User: What surface does this nanobody cover on its target, the GpW protein from Alphaproteobacteria?

Target: MSISSIIQIGGEDVDINAPCDVVTALKKRLIAVASGSSELIIRMGGEEVTFSKANVTQLKSLIADYEGQCARANGKGRQGRSRRLRFI

Starting nanobody: EVQLVESGGGLVQPGGSLRLSCAASGFGLSLYDMSWVRQAPGKGLEWVSYISLTSSVINYADSVKGRFTISRDNSKNTLYLQMNSLRAEDTASYYCARHNPTTGLLDVWGQGTLVTVSS

Predicted complex (target, then binder):
Amino acid sequence: MSISSIIQIGGEDVDINAPCDVVTALKKRLIAVASGSSELIIRMGGEEVTFSKANVTQLKSLIADYEGQCARANGKGRQGRSRRLRFI
Amino acid sequence: EVQLVESGGGLVQPGGSLRLSCAASGFGLSLYDMSWVRQAPGKGLEWVSYISLTSSVINYADSVKGRFTISRDNSKNTLYLQMNSLRAEDTASYYCARHNPTTGLLDVWGQGTLVTVSS
């Protein structure tokens, strides 16, 4: 991974070019943000964005955007999205 | 207590329709990805349909695509599966299940509702 492509999501290093990993990192934090029990800080370079209960809708919009990117990446791998769901 | 309770199963003739409901309690349905999974008598589990927490991603197994529609009503904390053009091979117990946001694995299951399609 290039250091220039690494962002921090809640203190976790994530490659922005790996949209499925971005989705996973965001979904892990959504419940606590939506309940008001914590904030989510995303750092990219010198930029910082904070999500709290007050703007959780914006966090969900970000999740939907990266879900779309993840789906396109999986389509290029010639696997259906249903095949990547875990049932256990 | 976290719980999922399915309902709406029953006996139906081929070509008929049913709508299954899955009532969630103890958690907000709008915060979780959800799936329907079925198990035919004497067979293993078969994934049927998926809906993401934002409803921006929806998927179906090839065997049901075009006949089944997954949806959610977050105000009622309820997930639905509309099943049209039912076939004998759709006979199964149908389960709703919640995806764990960390692992992606199904971590909470309902008790299931039986759908029987026979003439």

Reply: It covers a largely helical face, including target K27, L30, I31, A34 and E67, and reaches L85 and I88 near the C-terminus. Numbering runs sequentially along each chain, without an antibody scheme. All structures and binding outcomes here come from computation, not experiment. Each round is compared with the template, the best design so far.

User: What happens with L to T at position 31 and L to R at position 105?

Reply: The pair comes out behind in the prediction. In the template, binder L31 in CDR1 rests against target L30 and A34, and binder L105 in CDR3 against target I88. The variant has no reliable placement. Losing hydrophobic contact could explain this, but neither replacement can be singled out.

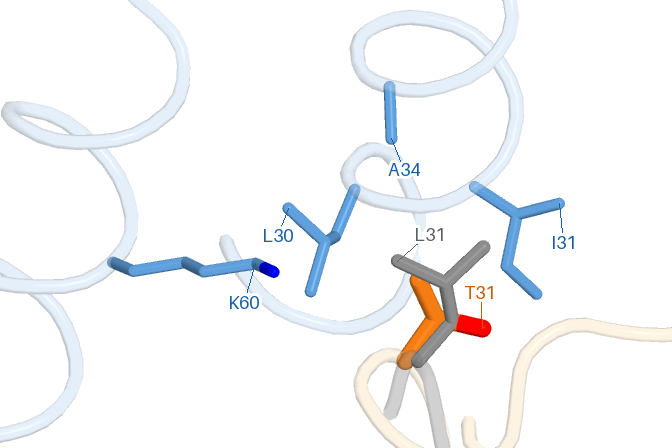
L to T at binder position 31 near target L30, I31, A34 and K60, with the old side chain gray, the new one orange and target residues blue. The close-ups each come from a single predicted structure, whose polar contacts are dashed; the description keeps to bonds found in a majority of the models.

User: And T to L at position 102, with L to Q at position 105?

Reply: Predicted binding is about level, so the template stays. In CDR3, L102 meets target K28 as the threonine does, while Q105 gives up target I88. The binder shifts, and its D33 and P101 stop packing against target K27.

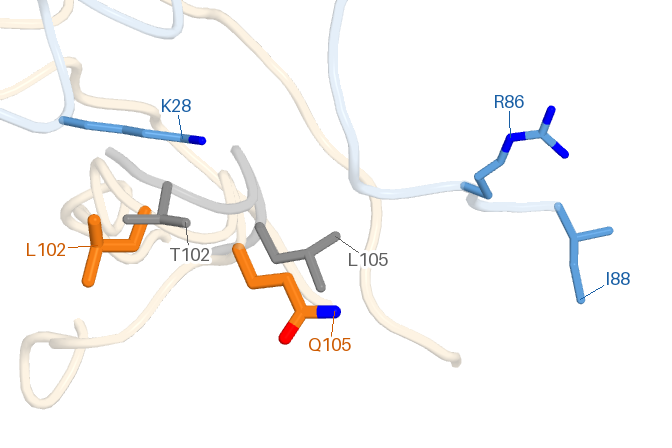
T to L at position 102 and L to Q at position 105, with target K28, R86 and I88.

User: What about S to A at position 56?

Reply: It outperforms in silico and becomes the template. This CDR2 residue trades a hydrogen bond to target E67 for packing against target A64, a nonpolar neighbor that plausibly suits alanine. Elsewhere, binder W47 gains contact with target R84, and binder D62 forms a salt bridge with target R81.

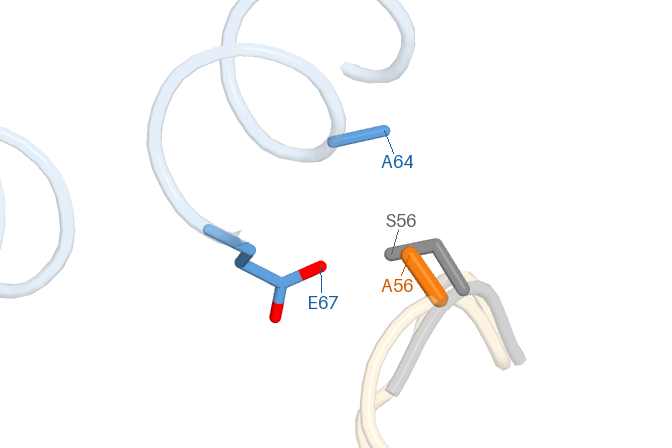
S to A at position 56, with target A64 and E67.

User: How does Y to Q at position 32 fare?

Reply: This replacement is predicted to diminish binding. Binder Y32 in CDR1 lies against target I31, which glutamine only grazes, probably because it lacks the ring's broad surface. Binder S30 gains a backbone hydrogen bond with target K60, but the contacts with target R84 and R81 disappear.

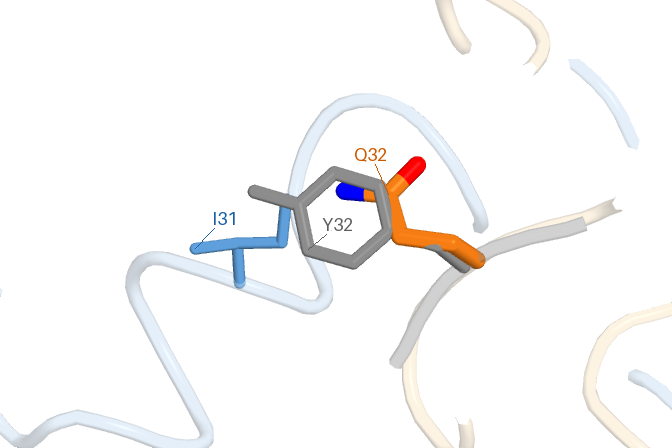
Y to Q at position 32, with target I31.

User: And D to Y at position 33?

Reply: It underperforms badly in silico. Binder D33 in CDR1 packs against target K27 and forms a salt bridge with it, despite lying near the like-charged target E67. With tyrosine, the complex cannot be modelled with confidence. The lost charge pair, the added bulk or both may be responsible.

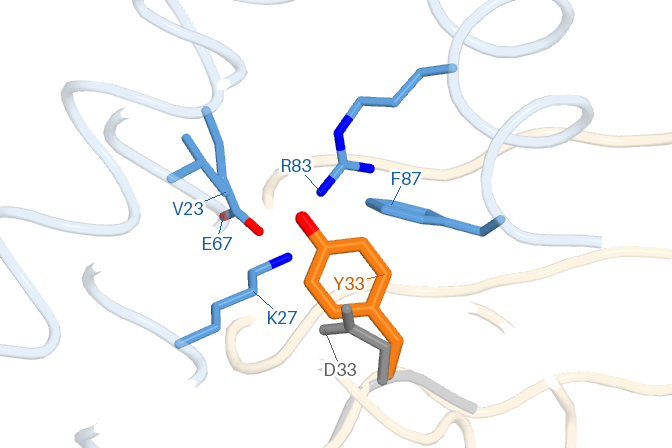
D to Y at position 33, laid onto the template's pose, with target V23, K27, E67, R83 and F87.

User: What does H to I at position 99 do?

Reply: The variant comes out behind in the prediction. Binder H99 in CDR3 only brushes target F87, and isoleucine makes no lasting contact. The contacts with target R84 and R81 also go, so the effect may be indirect, perhaps through loop shape.

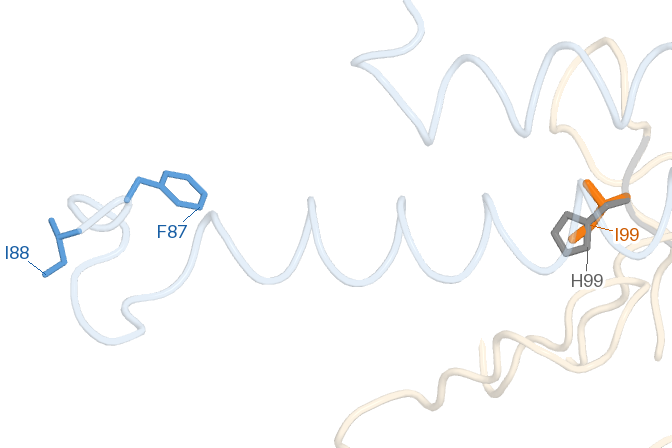
H to I at position 99, with target F87 and I88.

User: How about T to S at position 54 and V to T at position 57?

Reply: Together they are predicted to diminish binding sharply. In CDR2, T54 sits against target I63 and A64 and hydrogen bonds to target E67, while V57 leans on that glutamate. The variant finds no dependable pose. Each replacement removes a nonpolar methyl group, which may matter in a snug fit, though their effects cannot be separated.

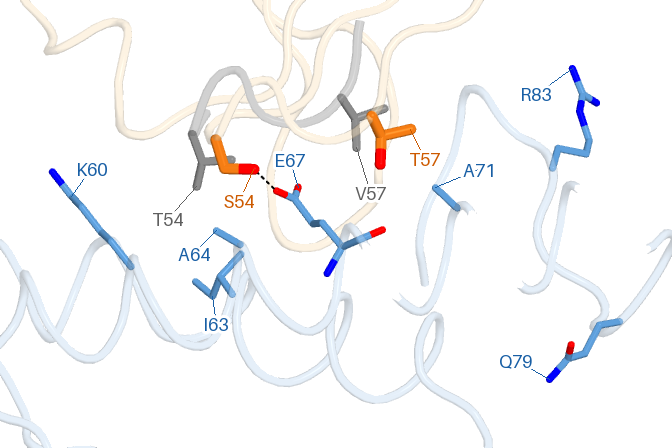
T to S at position 54 and V to T at position 57, with target K60, I63, A64, E67, A71, Q79 and R83.

User: And Y to E at position 32?

Reply: It falls far behind in the prediction. Glutamate hardly reaches target I31, and a charge is presumably a poor substitute for a ring beside that hydrophobic residue. Binder S30 loses its hydrogen bond to target K60, and binder W47 loses target R84.

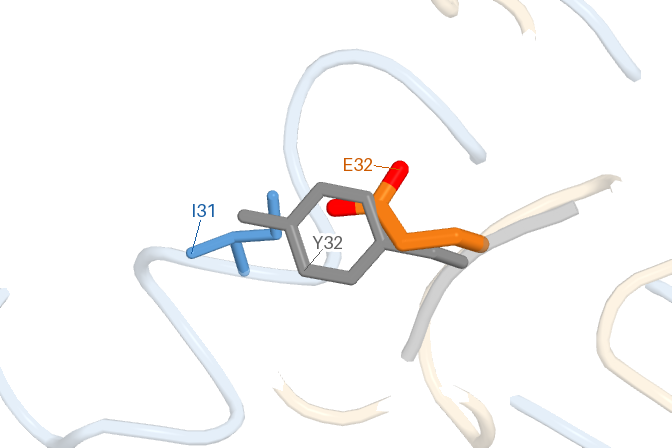
Y to E at position 32, with target I31.

User: What about S to N at position 30 and T to I at position 54?

Reply: The pair underperforms heavily in silico. In the template, binder S30 in CDR1 hydrogen bonds to target K60, and binder T54 to target E67. The variant's position is uncertain. Isoleucine lacks the hydroxyl and asparagine changes the reach, so either could be the cause.

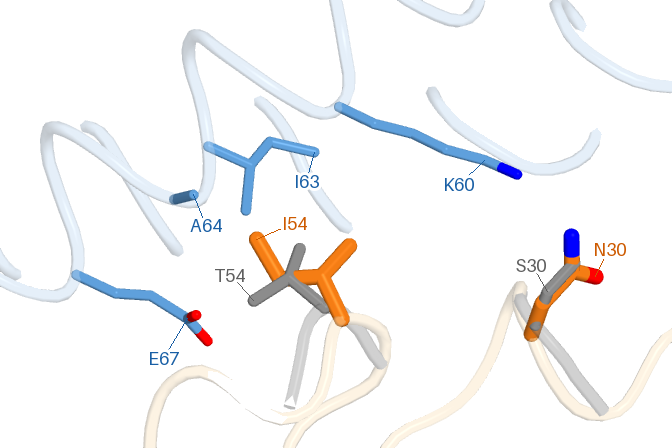
S to N at position 30 and T to I at position 54, with target K60, I63, A64 and E67.

User: How does P to I at position 101 turn out?

Reply: A large drop in binding is predicted. Binder P101 in CDR3 skims target T24, K27, K28 and I31, whereas isoleucine packs against K27 and I31. However, binder L31 loses target A34, binder D33 stops packing against target K27, and the salt bridge to target R81 breaks. Proline may hold the loop in a shape that lets its neighbors fit.

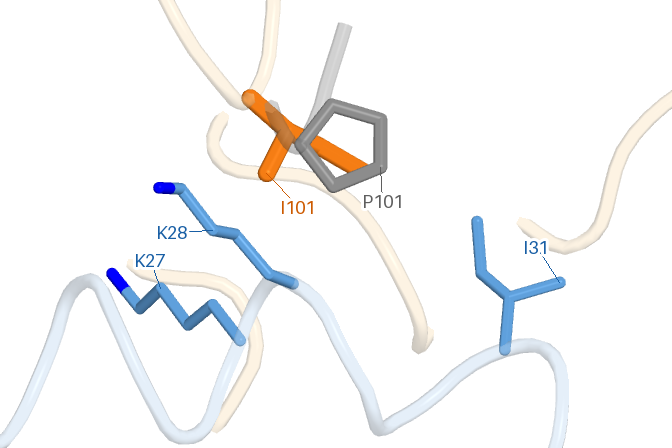
P to I at position 101, with target K27, K28 and I31.

User: And Y to R at position 32?

Reply: It comes out far behind in the prediction. The tyrosine's contact with target I31 gives way to a complex with no trustworthy arrangement. Neutral, negative and positive replacements all lose here, suggesting that the ring's packing is what matters.

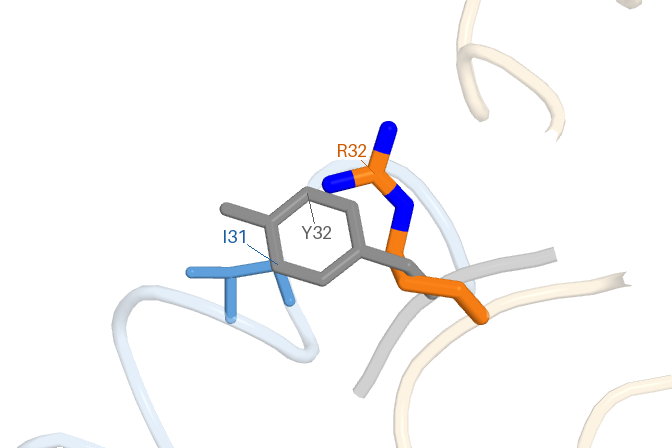
Y to R at position 32, with target I31.

User: What about L to Y at position 31 with Y to E at position 32?

Reply: This combination underperforms in silico. Binder Y31 keeps the leucine's contacts with target L30, I31 and A34, while E32 makes little contact with I31. The pose moves, adding a backbone hydrogen bond between binder S30 and target K60 and losing target R84 and R81. The setback is smaller than with E32 alone, so Y31 seems to compensate partly.

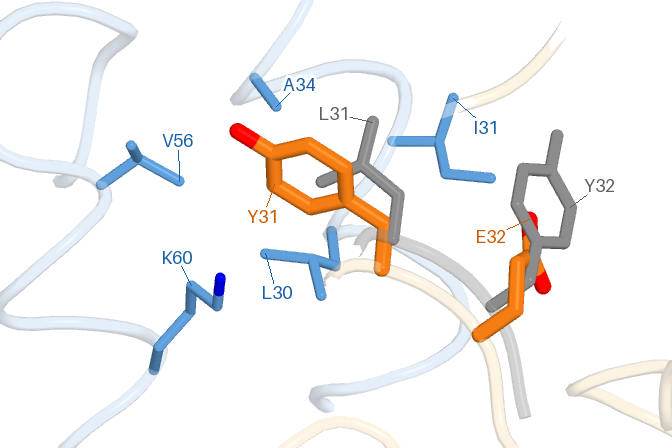
L to Y at position 31 and Y to E at position 32, with target L30, I31, A34, V56 and K60.

User: And S to G at position 52?

Reply: It is predicted to diminish binding greatly. Binder S52 in CDR2 hydrogen bonds to target E67, and the glycine variant has no convincing pose. Glycine removes the hydroxyl and may also loosen the loop.

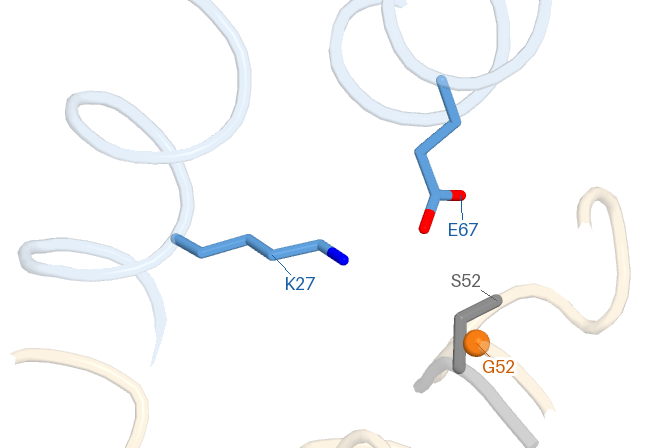
S to G at position 52, with target K27 and E67.

User: What happens with H to Y at position 99 and T to E at position 102?

Reply: The pair is predicted to boost binding and becomes the template. Where histidine brushes target F87, Y99 packs against target R83 and hydrogen bonds to its backbone. E102 keeps the contact with target K28, whose charge may suit it, though no salt bridge appears. As the pose shifts, binder L105 settles against target R86 and I88, and the salt bridge to target R81 is lost. Neither replacement can take the credit alone.

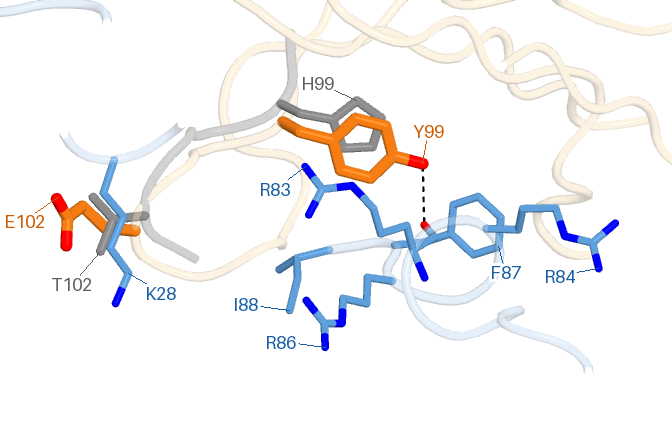
H to Y at position 99 and T to E at position 102, with target K28, R83, R84, R86, F87 and I88.

User: And L to E at position 105?

Reply: It comes out ahead in the prediction and is carried forward. The leucine's contacts with target R86 and I88 vanish, glutamate finds no consistent partner, and the binder shifts again. The contacts do not explain the gain, although a negative charge might suit the target's arginine-rich tail.

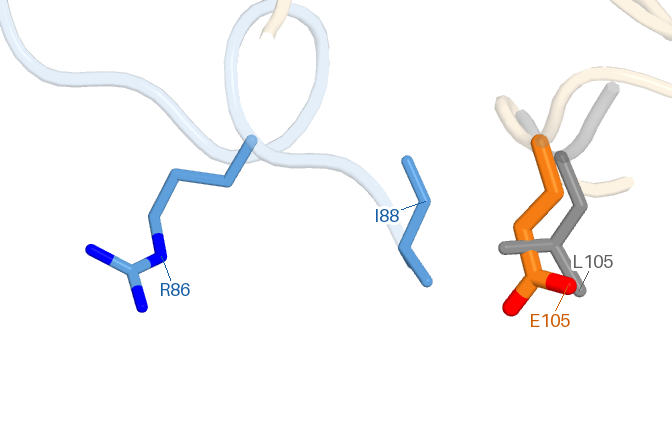
L to E at position 105, with target R86 and I88.

User: How about S to E at position 52?

Reply: It underperforms by a wide margin in silico. The serine's hydrogen bond to target E67 is replaced by a likely repulsion between acids, and no credible pose emerges. Together with the glycine result, this suggests a need for a small hydrogen bond donor.

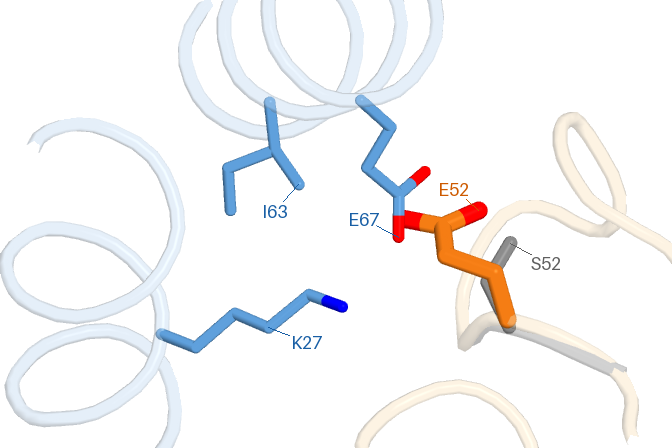
S to E at position 52, laid onto the template's pose, with target K27, I63 and E67.

User: Which design is best overall?

Reply: The best is this one: EVQLVESGGGLVQPGGSLRLSCAASGFGLSLYDMSWVRQAPGKGLEWVSYISLTSAVINYADSVKGRFTISRDNSKNTLYLQMNSLRAEDTASYYCARYNPETGELDVWGQGTLVTVSS

It carries S to A at position 56, H to Y at position 99, T to E at position 102 and L to E at position 105. It comes out far ahead of the start in the prediction, with moderate confidence in the modelled interface.

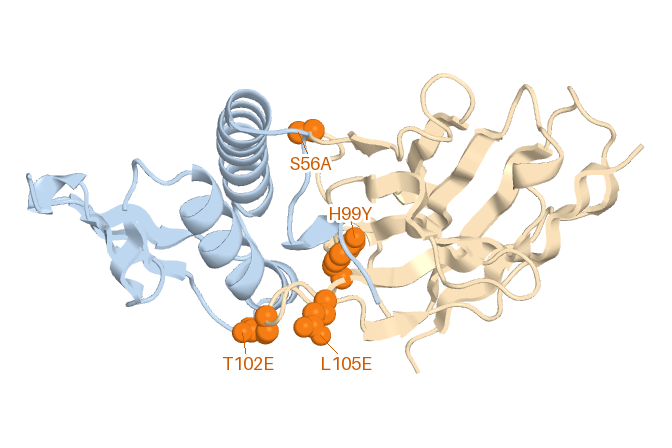
The whole final complex, with the target pale blue, the binder pale orange and side chains that differ from the start as orange spheres.

User: What does this target want from a binder?

Reply: The predictions favor hydrophobic cover for target L30, I31 and A34, supplied by binder L31 and aromatic Y32. They favor binder D33 opposite target K27, with L53 and P101 packing alongside. Target E67 suits the small hydroxyl side chains of binder S52 and T54, and target A64 suits binder A56. Binder S30 bonds to target K60 and V57 packs against target E67, though these and T54 are tested only in pairs.

Toward the target's tail, binder W47 and Y50 cover L85, and binder L106 meets F87. The predictions also favor Y99 with E102, and E105, although neither Y99 nor E105 holds a steady contact in the final model.

They disfavor glutamine or charged residues at binder position 32, tyrosine at 33, glycine or glutamate at 52, and isoleucine at 99 or 101.